Target: a lysozyme inhibitor LprI family protein from Phyllobacteriaceae.

Target sequence: MIVALFDRPDERSKPMRAIAIAIPALFSVMPAFASNWYEGDYQRCADEDTTVDIVMCVGGLHEEWDARLNAAYRTAIEPLEGERRTQFRDVQRAWIAYRDANCGYYRSGEGTIAAIEGNVCMFALTRDRAEELEMLVGQ

Starting minibinder: MSKEEKYEKMLKALEEMIEKLKELEKIASPEDKEAFEKLMEEIVFLYQFIKTEPDYVNDKKVEKLKELKEKLKKLIEKNKQ

Folding the sequences together gives this model.
């Protein structure tokens, strides 16, 4: 038995998947935060004239994704009952607490970090969670 | 004060503070740039939080608003000479 997880019955190529995952663990010299925070929707805000306008634009993105997150959450929890429903609700509350604490950390950072970092954190994490729940309920 | 009245007062105050931030950005000295950016970030964050989580408005958020309002007042006074 090969317990090293070498061999999942994959007709294509297993070594490539395992090796690629392990090697890219360095993921190059990515910034301290996930690079996707400033990708996609954020680009609609990047060209605003002032920092205040950029931050307000990002806040609007967060509001849009918060609405999508809430809709996906309602869809996901509606068919759940008993312990499963309670567990799912507790997971979401734990995620909210994590997001708020994590983005609070970035908001209170020192040095020359961009004034928008805490607000981009709120937008990006809310987007990522909304997409996760949308995939769950769309499946 | 009812939760709805508290929400509306906080929202109005934050909107007024955001307008003041826009004006301050035009005149703030380079030495105050970091303080301005941190303050702006916190004010806008609280504004968006209240708009997306109105049921979670509480006394801690009210106290945070008061803190931010005082910080903004001081920074504005500093930059008017």
């Amino acid at each position: 038995m090969i317990v090293a997880l070498f061999d999942r019955p994959d007709e294509r190529s297993k070594p490539m998947r395992a090796i690629a995952i392990a090697i890219p663990a360095l993921f190059s010299v990515m910034p301290a935060f996930a690079s996707n925070w400033y990708e996609g929707d954020y680009q609609r805000c990047a060209d605003e004239d002032t920092t205040v306008d950029i931050v307000m634009c990002v806040g609007g993105l967060h509001e849009e994704w918060d609405a999508r997150l809430n809709a996906a959450y309602r869809t996901a929890i509606e068919p759940l009952e008993g312990e499963r429903r309670t567990q799912f609700r507790d997971v979401q509350r734990a995620w909210i607490a994590y997001r708020d604490a994590n983005c609070g950390y970035y908001r209170s950072g020192e040095g020359t970090i961009a004034a928008i970092e805490g607000n981009v954190c709120m937008f990006a994490l809310t987007r990522d969670r909304a997409e996760e729940l949308e995939m769950l309920v769309g499946q | 004060m009812s939760k709805e009245e508290k929400y509306e007062k906080m929202l109005k105050a934050l909107e007024e503070m955001i307008e003041k931030l826009k004006e301050l950005e035009k005149i703030a000295s380079p030495e105050d740039k970091e303080a301005f950016e941190k303050l702006m970030e916190e004010i806008v964050f609280l504004y968006q939080f209240i708009k997306t989580e109105p049921d979670y408005v509480n006394d801690k958020k009210v106290e945070k608003l008061k803190e931010l309002k005082e910080k903004l007042k001081k920074l504005i006074e500093k930059n008017k000479q």

All structures and binding effects here are model predictions, so experiments might show something different.

## Variant 1: V44M

Q: True or false: compared with the starting design, V44M changes predicted binding very little.

A: False; it deteriorates. Val44, in binder helix 2, rests against the target's Val55 and Met56. With methionine the model cannot place the binder reliably, perhaps because the longer side chain does not fit. The mutation is dropped.

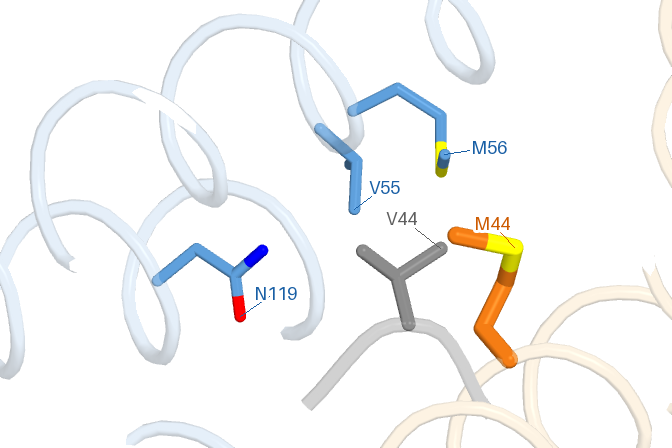
V44M near the target's Val55 and Met56, with the old side chain gray, the new one orange and target residues blue. Here and below, any dashes link polar atoms that lie close in one sampled model; the text goes by what most predictions agree on, which may be fewer bonds.

## Variant 2: F36L

Q: If F36L went into the binder, would the modelled complex be more or less stable?

A: Less stable. Phe36 in helix 2 lies against the target's Val52. Leucine may be too small to replace the ring, though the variant's placement is too uncertain to tell. Phe36 stays.

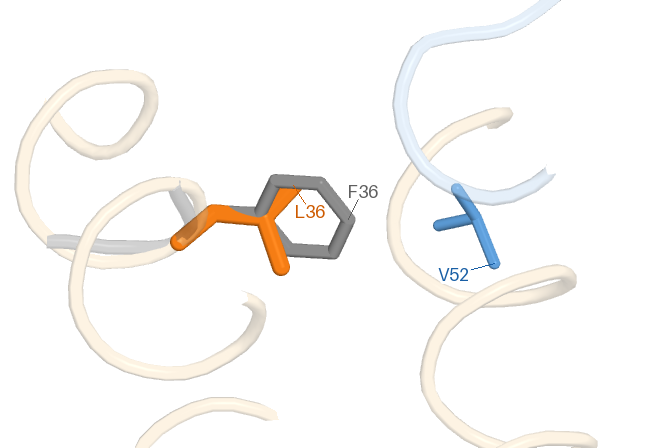
F36L laid onto the earlier pose, beside the target's Val52.

## Variant 3: L21R

Q: Is it true that L21R would leave predicted binding unaffected?

A: No, it would drop. Leu21 in helix 1 only grazes the target's Val52. Arginine yields no dependable binding arrangement, possibly because it puts a charge beside a nonpolar patch. Leu21 is retained.

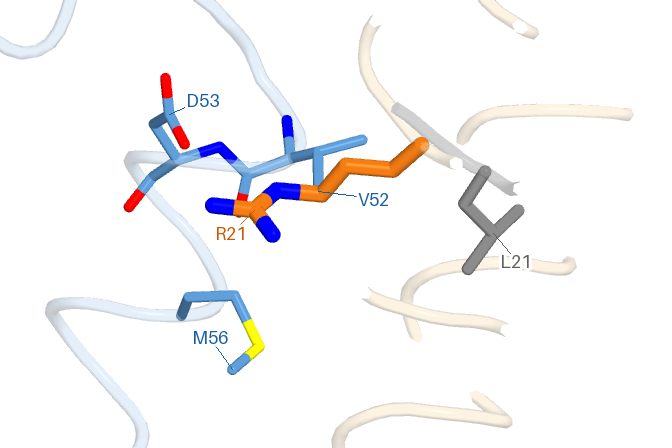
L21R laid onto the earlier pose, near the target's Val52, Asp53 and Met56.

## Variant 4: E37Q

Q: True or false: E37Q changes predicted binding very little.

A: True. Glu37 in helix 2 touches the target's Ala115, whereas glutamine meets Gly111 and Thr112 and hydrogen-bonds to the Gly111 backbone. The binder shifts, and its Met40 trades the target's Thr51 and Val55 for Ala115. Gains and losses seem to cancel, and E37Q is not kept.

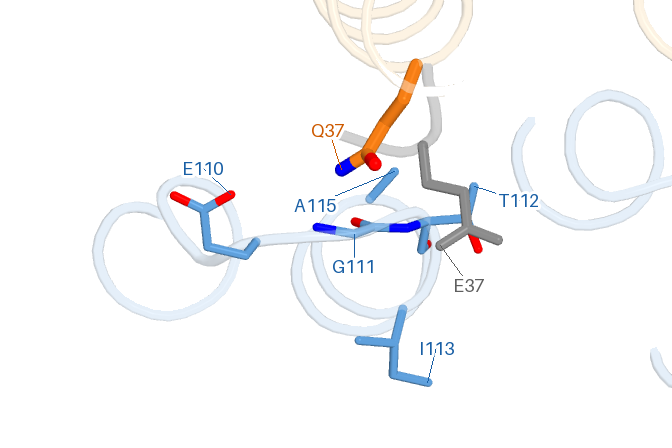
E37Q with the target's Gly111, Thr112 and Ala115.

## Variant 5: E53F

Q: With E53F, would the modelled complex be more or less stable?

A: Less stable. The binder's loop residue Glu53 sits near the target's Asp66, another negative charge. Removing that pairing sounds helpful, yet phenylalanine leaves the docking uncertain, for reasons the contacts do not reveal. Glu53 stays.

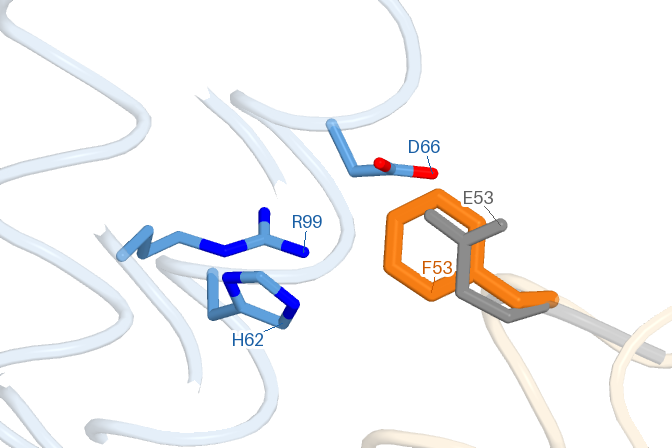
E53F laid onto the earlier pose, near the target's His62, Asp66 and Arg99.

## Variant 6: M40H

Q: Is it true that M40H would leave predicted binding unaffected?

A: No, it would drop. Met40 in helix 2 nestles against the target's Thr51, Val52 and Val55. A rigid, polar histidine probably suits this largely nonpolar surface poorly, and no convincing complex emerges. Met40 is retained.

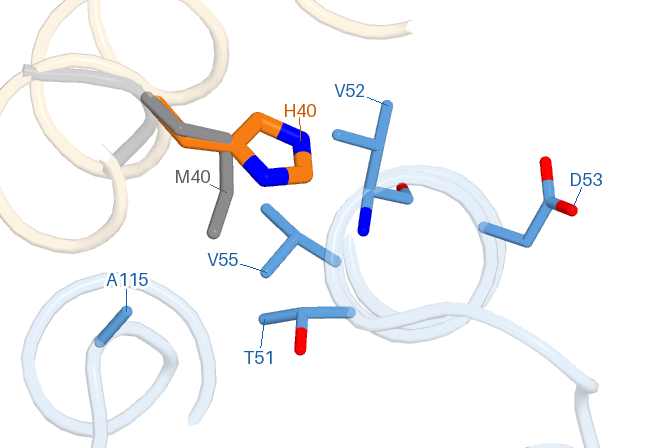
M40H laid onto the earlier pose, by the target's Thr51, Val52 and Val55.

## Variant 7: K22L

Q: True or false: K22L changes predicted binding very little.

A: False; it deteriorates, and the binder's position becomes unclear. Lys22 in helix 1 leans on the target's Val52. Leucine could do that too, but lacks a positive charge, which may matter near the target's Asp53. The mutation is discarded.

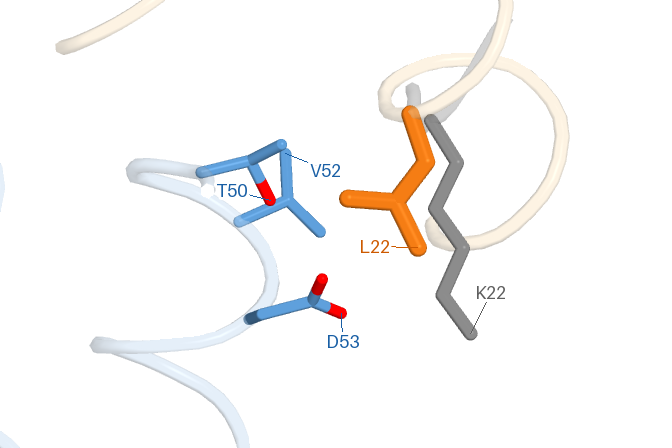
K22L laid onto the earlier pose, near the target's Val52 and Asp53.

## Variant 8: F45L

Q: Would F45L make the modelled complex more or less stable?

A: About equally stable. Phe45 in helix 2 contacts the target's Arg107 and Met122; leucine keeps only Arg107. The binder moves, and its Gln48 leaves the target's Gly59 but hydrogen-bonds to Asn119, perhaps compensating. The ring appears dispensable, but F45L is not adopted.

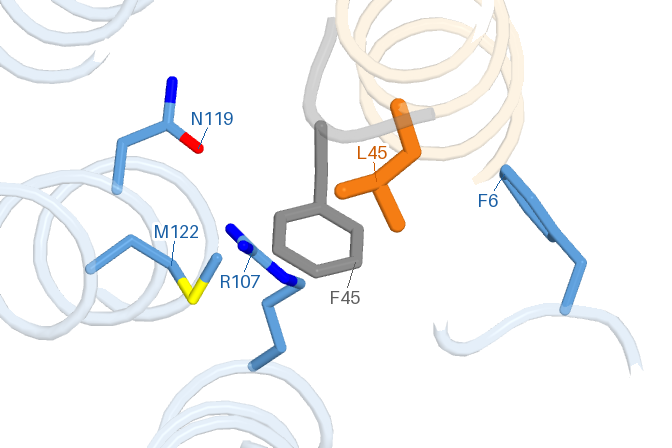
F45L with the target's Arg107, Asn119 and Met122.

## Variant 9: E42L

Q: Is it true that E42L would leave predicted binding unaffected?

A: No, it would drop. Glu42 in helix 2 lies against the target's Arg107. Leucine gives no trustworthy placement, possibly because an acidic side chain is a better neighbour for arginine. Glu42 stays.

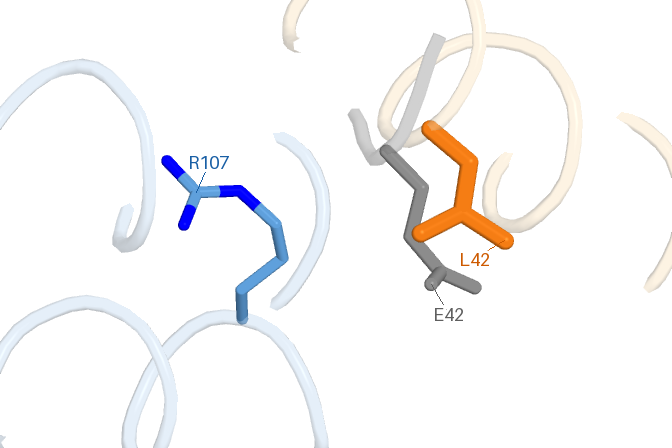
E42L beside the target's Arg107.

## Variant 10: E53Y

Q: True or false: E53Y changes predicted binding very little.

A: True. Tyrosine removes the binder loop's negative charge near the target's Asp66 but only brushes Arg99, while the binder's Glu25 stops packing against the target's Val52. Why it fares better than phenylalanine is unclear. The starting design remains the best so far.

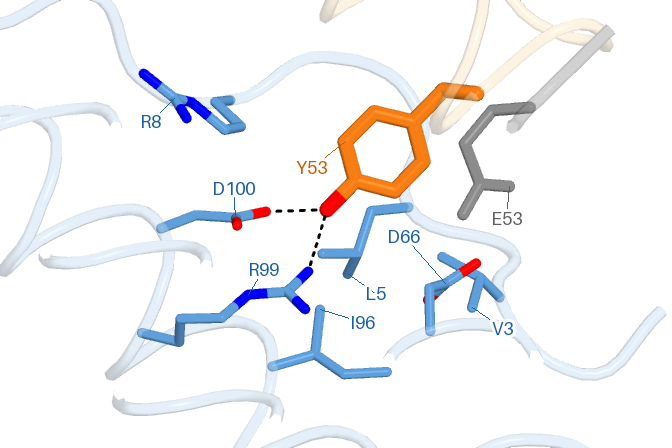
E53Y near the target's Asp66 and Arg99.

## Variant 11: V44R

Q: If V44R went into the binder, would the modelled complex be more or less stable?

A: Less stable, with no well-defined docking. Like methionine, arginine is much longer than valine, suggesting limited room against the target's Val55 and Met56. It also brings charge to a nonpolar contact. Val44 stays.

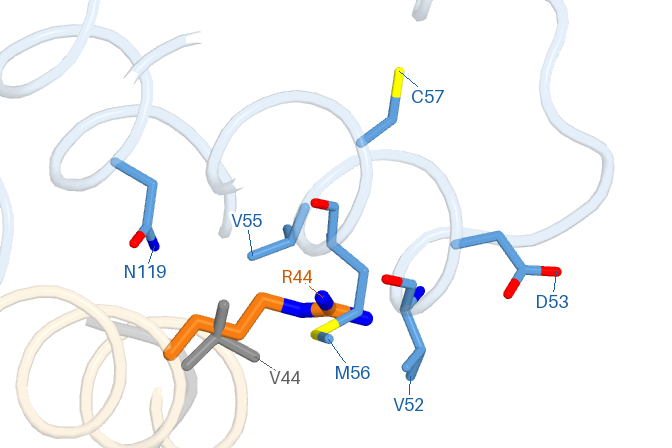
V44R laid onto the earlier pose, by the target's Val55 and Met56.

## Variant 12: E53V

Q: Is it true that E53V would leave predicted binding unaffected?

A: No, it would drop. Valine also removes the like-charge pairing with the target's Asp66, yet the model cannot settle on a complex. The contacts offer no explanation, and the mutation is dropped.

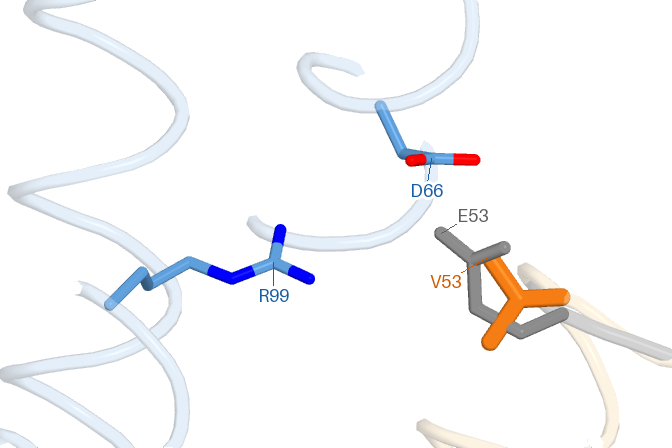
E53V laid onto the earlier pose, near the target's Asp66 and Arg99.

## Variant 13: E41T

Q: True or false: E41T changes predicted binding very little.

A: False; it improves. Threonine keeps this helix 2 position's contacts with the target's Arg107 and Ala115, while losing glutamate's hydrogen bond to the Gly118 backbone. The binder's Glu37 moves from Ala115 to the target's Gly111 and Thr112, hydrogen-bonding to the latter. The shorter side chain may let the helix sit more comfortably. E41T joins the best design so far.

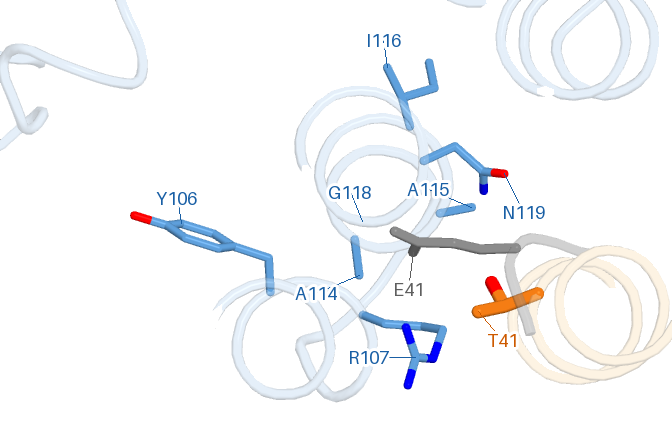
E41T with the target's Arg107, Ala115 and Gly118.

## Variant 14: E37A

Q: If E37A were added to the best design so far, would the modelled complex be more or less stable?

A: Much more stable. Alanine gives up the hydrogen bonds to the target's Thr112 but still touches it and Gly111. The binder's Phe36 and Met40 now reach Thr112, and its Glu34 hydrogen-bonds to the Gly111 backbone. Since glutamine made little difference earlier, small size probably matters more than losing the charge. E37A is carried forward.

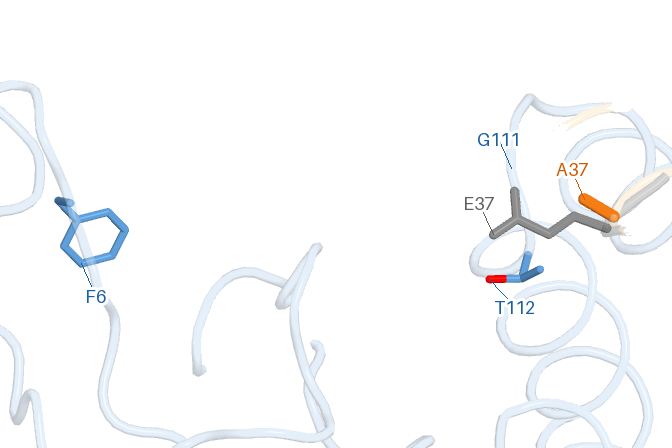
E37A against the target's Gly111 and Thr112.

## Variant 15: M40D

Q: Is it true that adding M40D would leave predicted binding unaffected?

A: No, it would drop sharply, leaving no credible placement. The binder's Met40 now spans the target's Thr51, Thr112 and Ala115. As with histidine, a polar replacement likely spoils this packing, and aspartate would also bury a charge. Met40 stays.

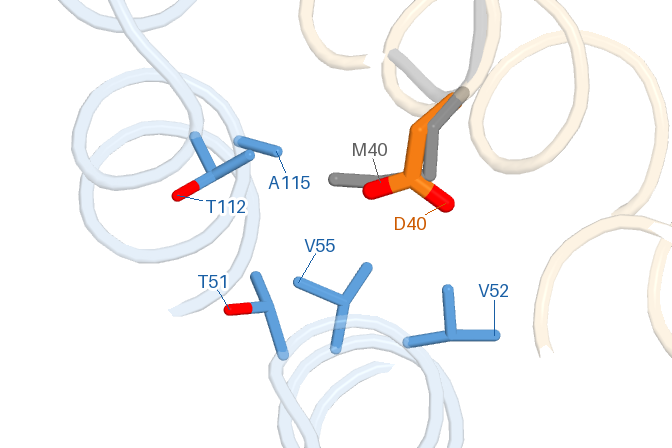
M40D laid onto the earlier pose, among the target's Thr51, Thr112 and Ala115.

## Variant 16: Q48F

Q: True or false: compared with the best design so far, Q48F changes predicted binding very little.

A: False; it improves greatly. Gln48 in helix 2 touches only the target's Gly59, while phenylalanine covers Met56, Gly59 and Gly60. Glycines have no side chain, so they probably leave a shallow stretch of helix where a ring can lie flat. Q48F is kept.

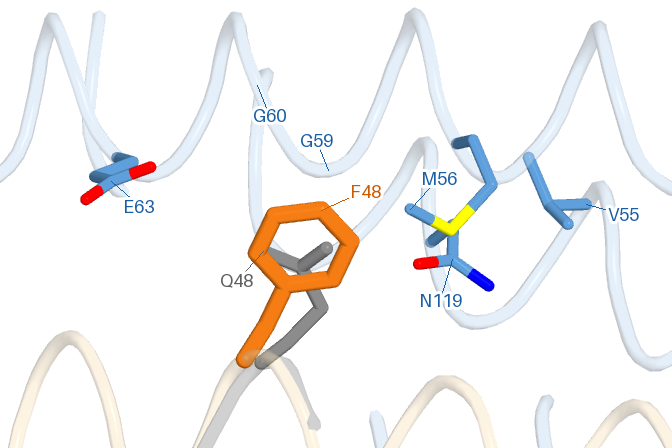
Q48F over the target's Met56, Gly59 and Gly60.

## Variant 17: E53Y

Q: With E53Y added to E37A/E41T/Q48F, would the modelled complex be more or less stable?

A: Less stable. Tyrosine merely skims the target's Asp66 and Arg99. The binder's Phe48 swaps the target's Gly60 for Glu63, and its Thr52 loses Glu63. A previously neutral mutation may thus disturb the ring's new fit. Glu53 stays.

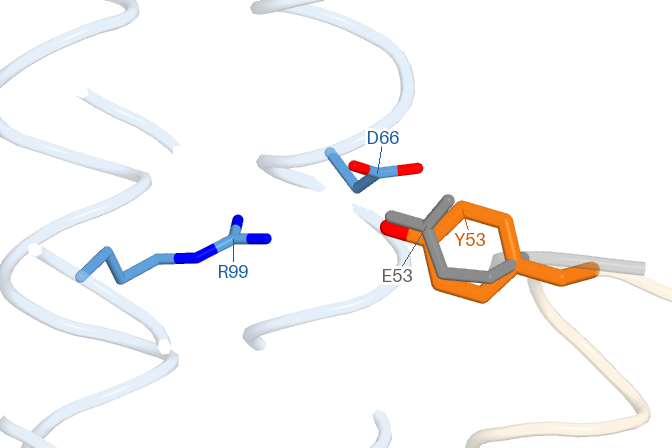
E53Y beside the target's Asp66 and Arg99.

## Variant 18: E42D

Q: Is it true that adding E42D would leave predicted binding unaffected?

A: Yes, essentially unaffected. In the best design so far, Glu42 has no consistent target contact, and neither does aspartate, which preserves the charge. The mutation is not adopted.

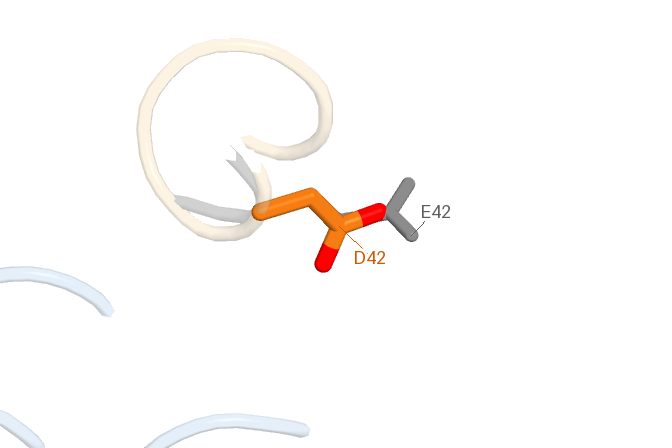
E42D, with no target residue close enough to draw.

## What this target wants

The best design overall is E37A/E41T/Q48F, predicted with a confident interface to bind far better than the start.

Final sequence: MSKEEKYEKMLKALEEMIEKLKELEKIASPEDKEAFAKLMTEIVFLYFFIKTEPDYVNDKKVEKLKELKEKLKKLIEKNKQ

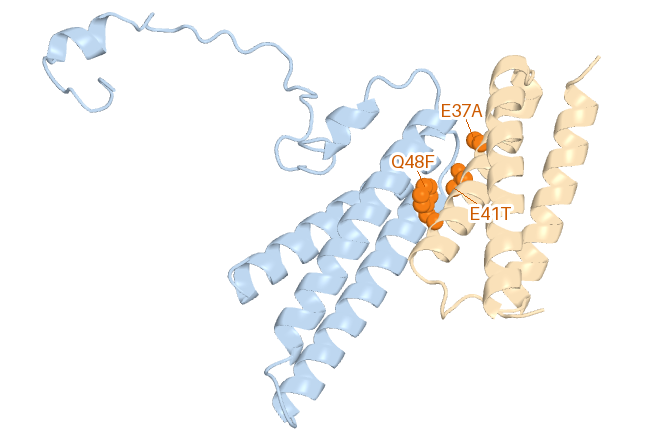
The final complex, with the target pale blue, the binder pale orange and the mutated side chains as orange spheres.

The predictions favor a close-fitting binder helix 2: tiny Ala37 against the target's Gly111 and Thr112, short Thr41 against Arg107 and Ala115, and aromatic Phe48 across Met56, Gly59 and Gly60. Flexible, nonpolar Met40 and compact Val44 cover the target's Thr51, Val52, Val55 and Met56. Binder position 45 tolerated leucine as well as phenylalanine.

Polar contacts flank this core. The binder's Lys22 and Lys51 form salt bridges with the target's Asp53 and Glu63, and its Glu25 and Glu34 hydrogen-bond to the target's backbone. Of these, only Lys22 was varied.

The predictions disfavor long side chains at binder position 44, polar ones at 40, arginine at 21, and leucine at 22, 36 or 42. They also favor leaving Glu53 alone: despite its like charge with the target's Asp66, none of the uncharged replacements tried helped.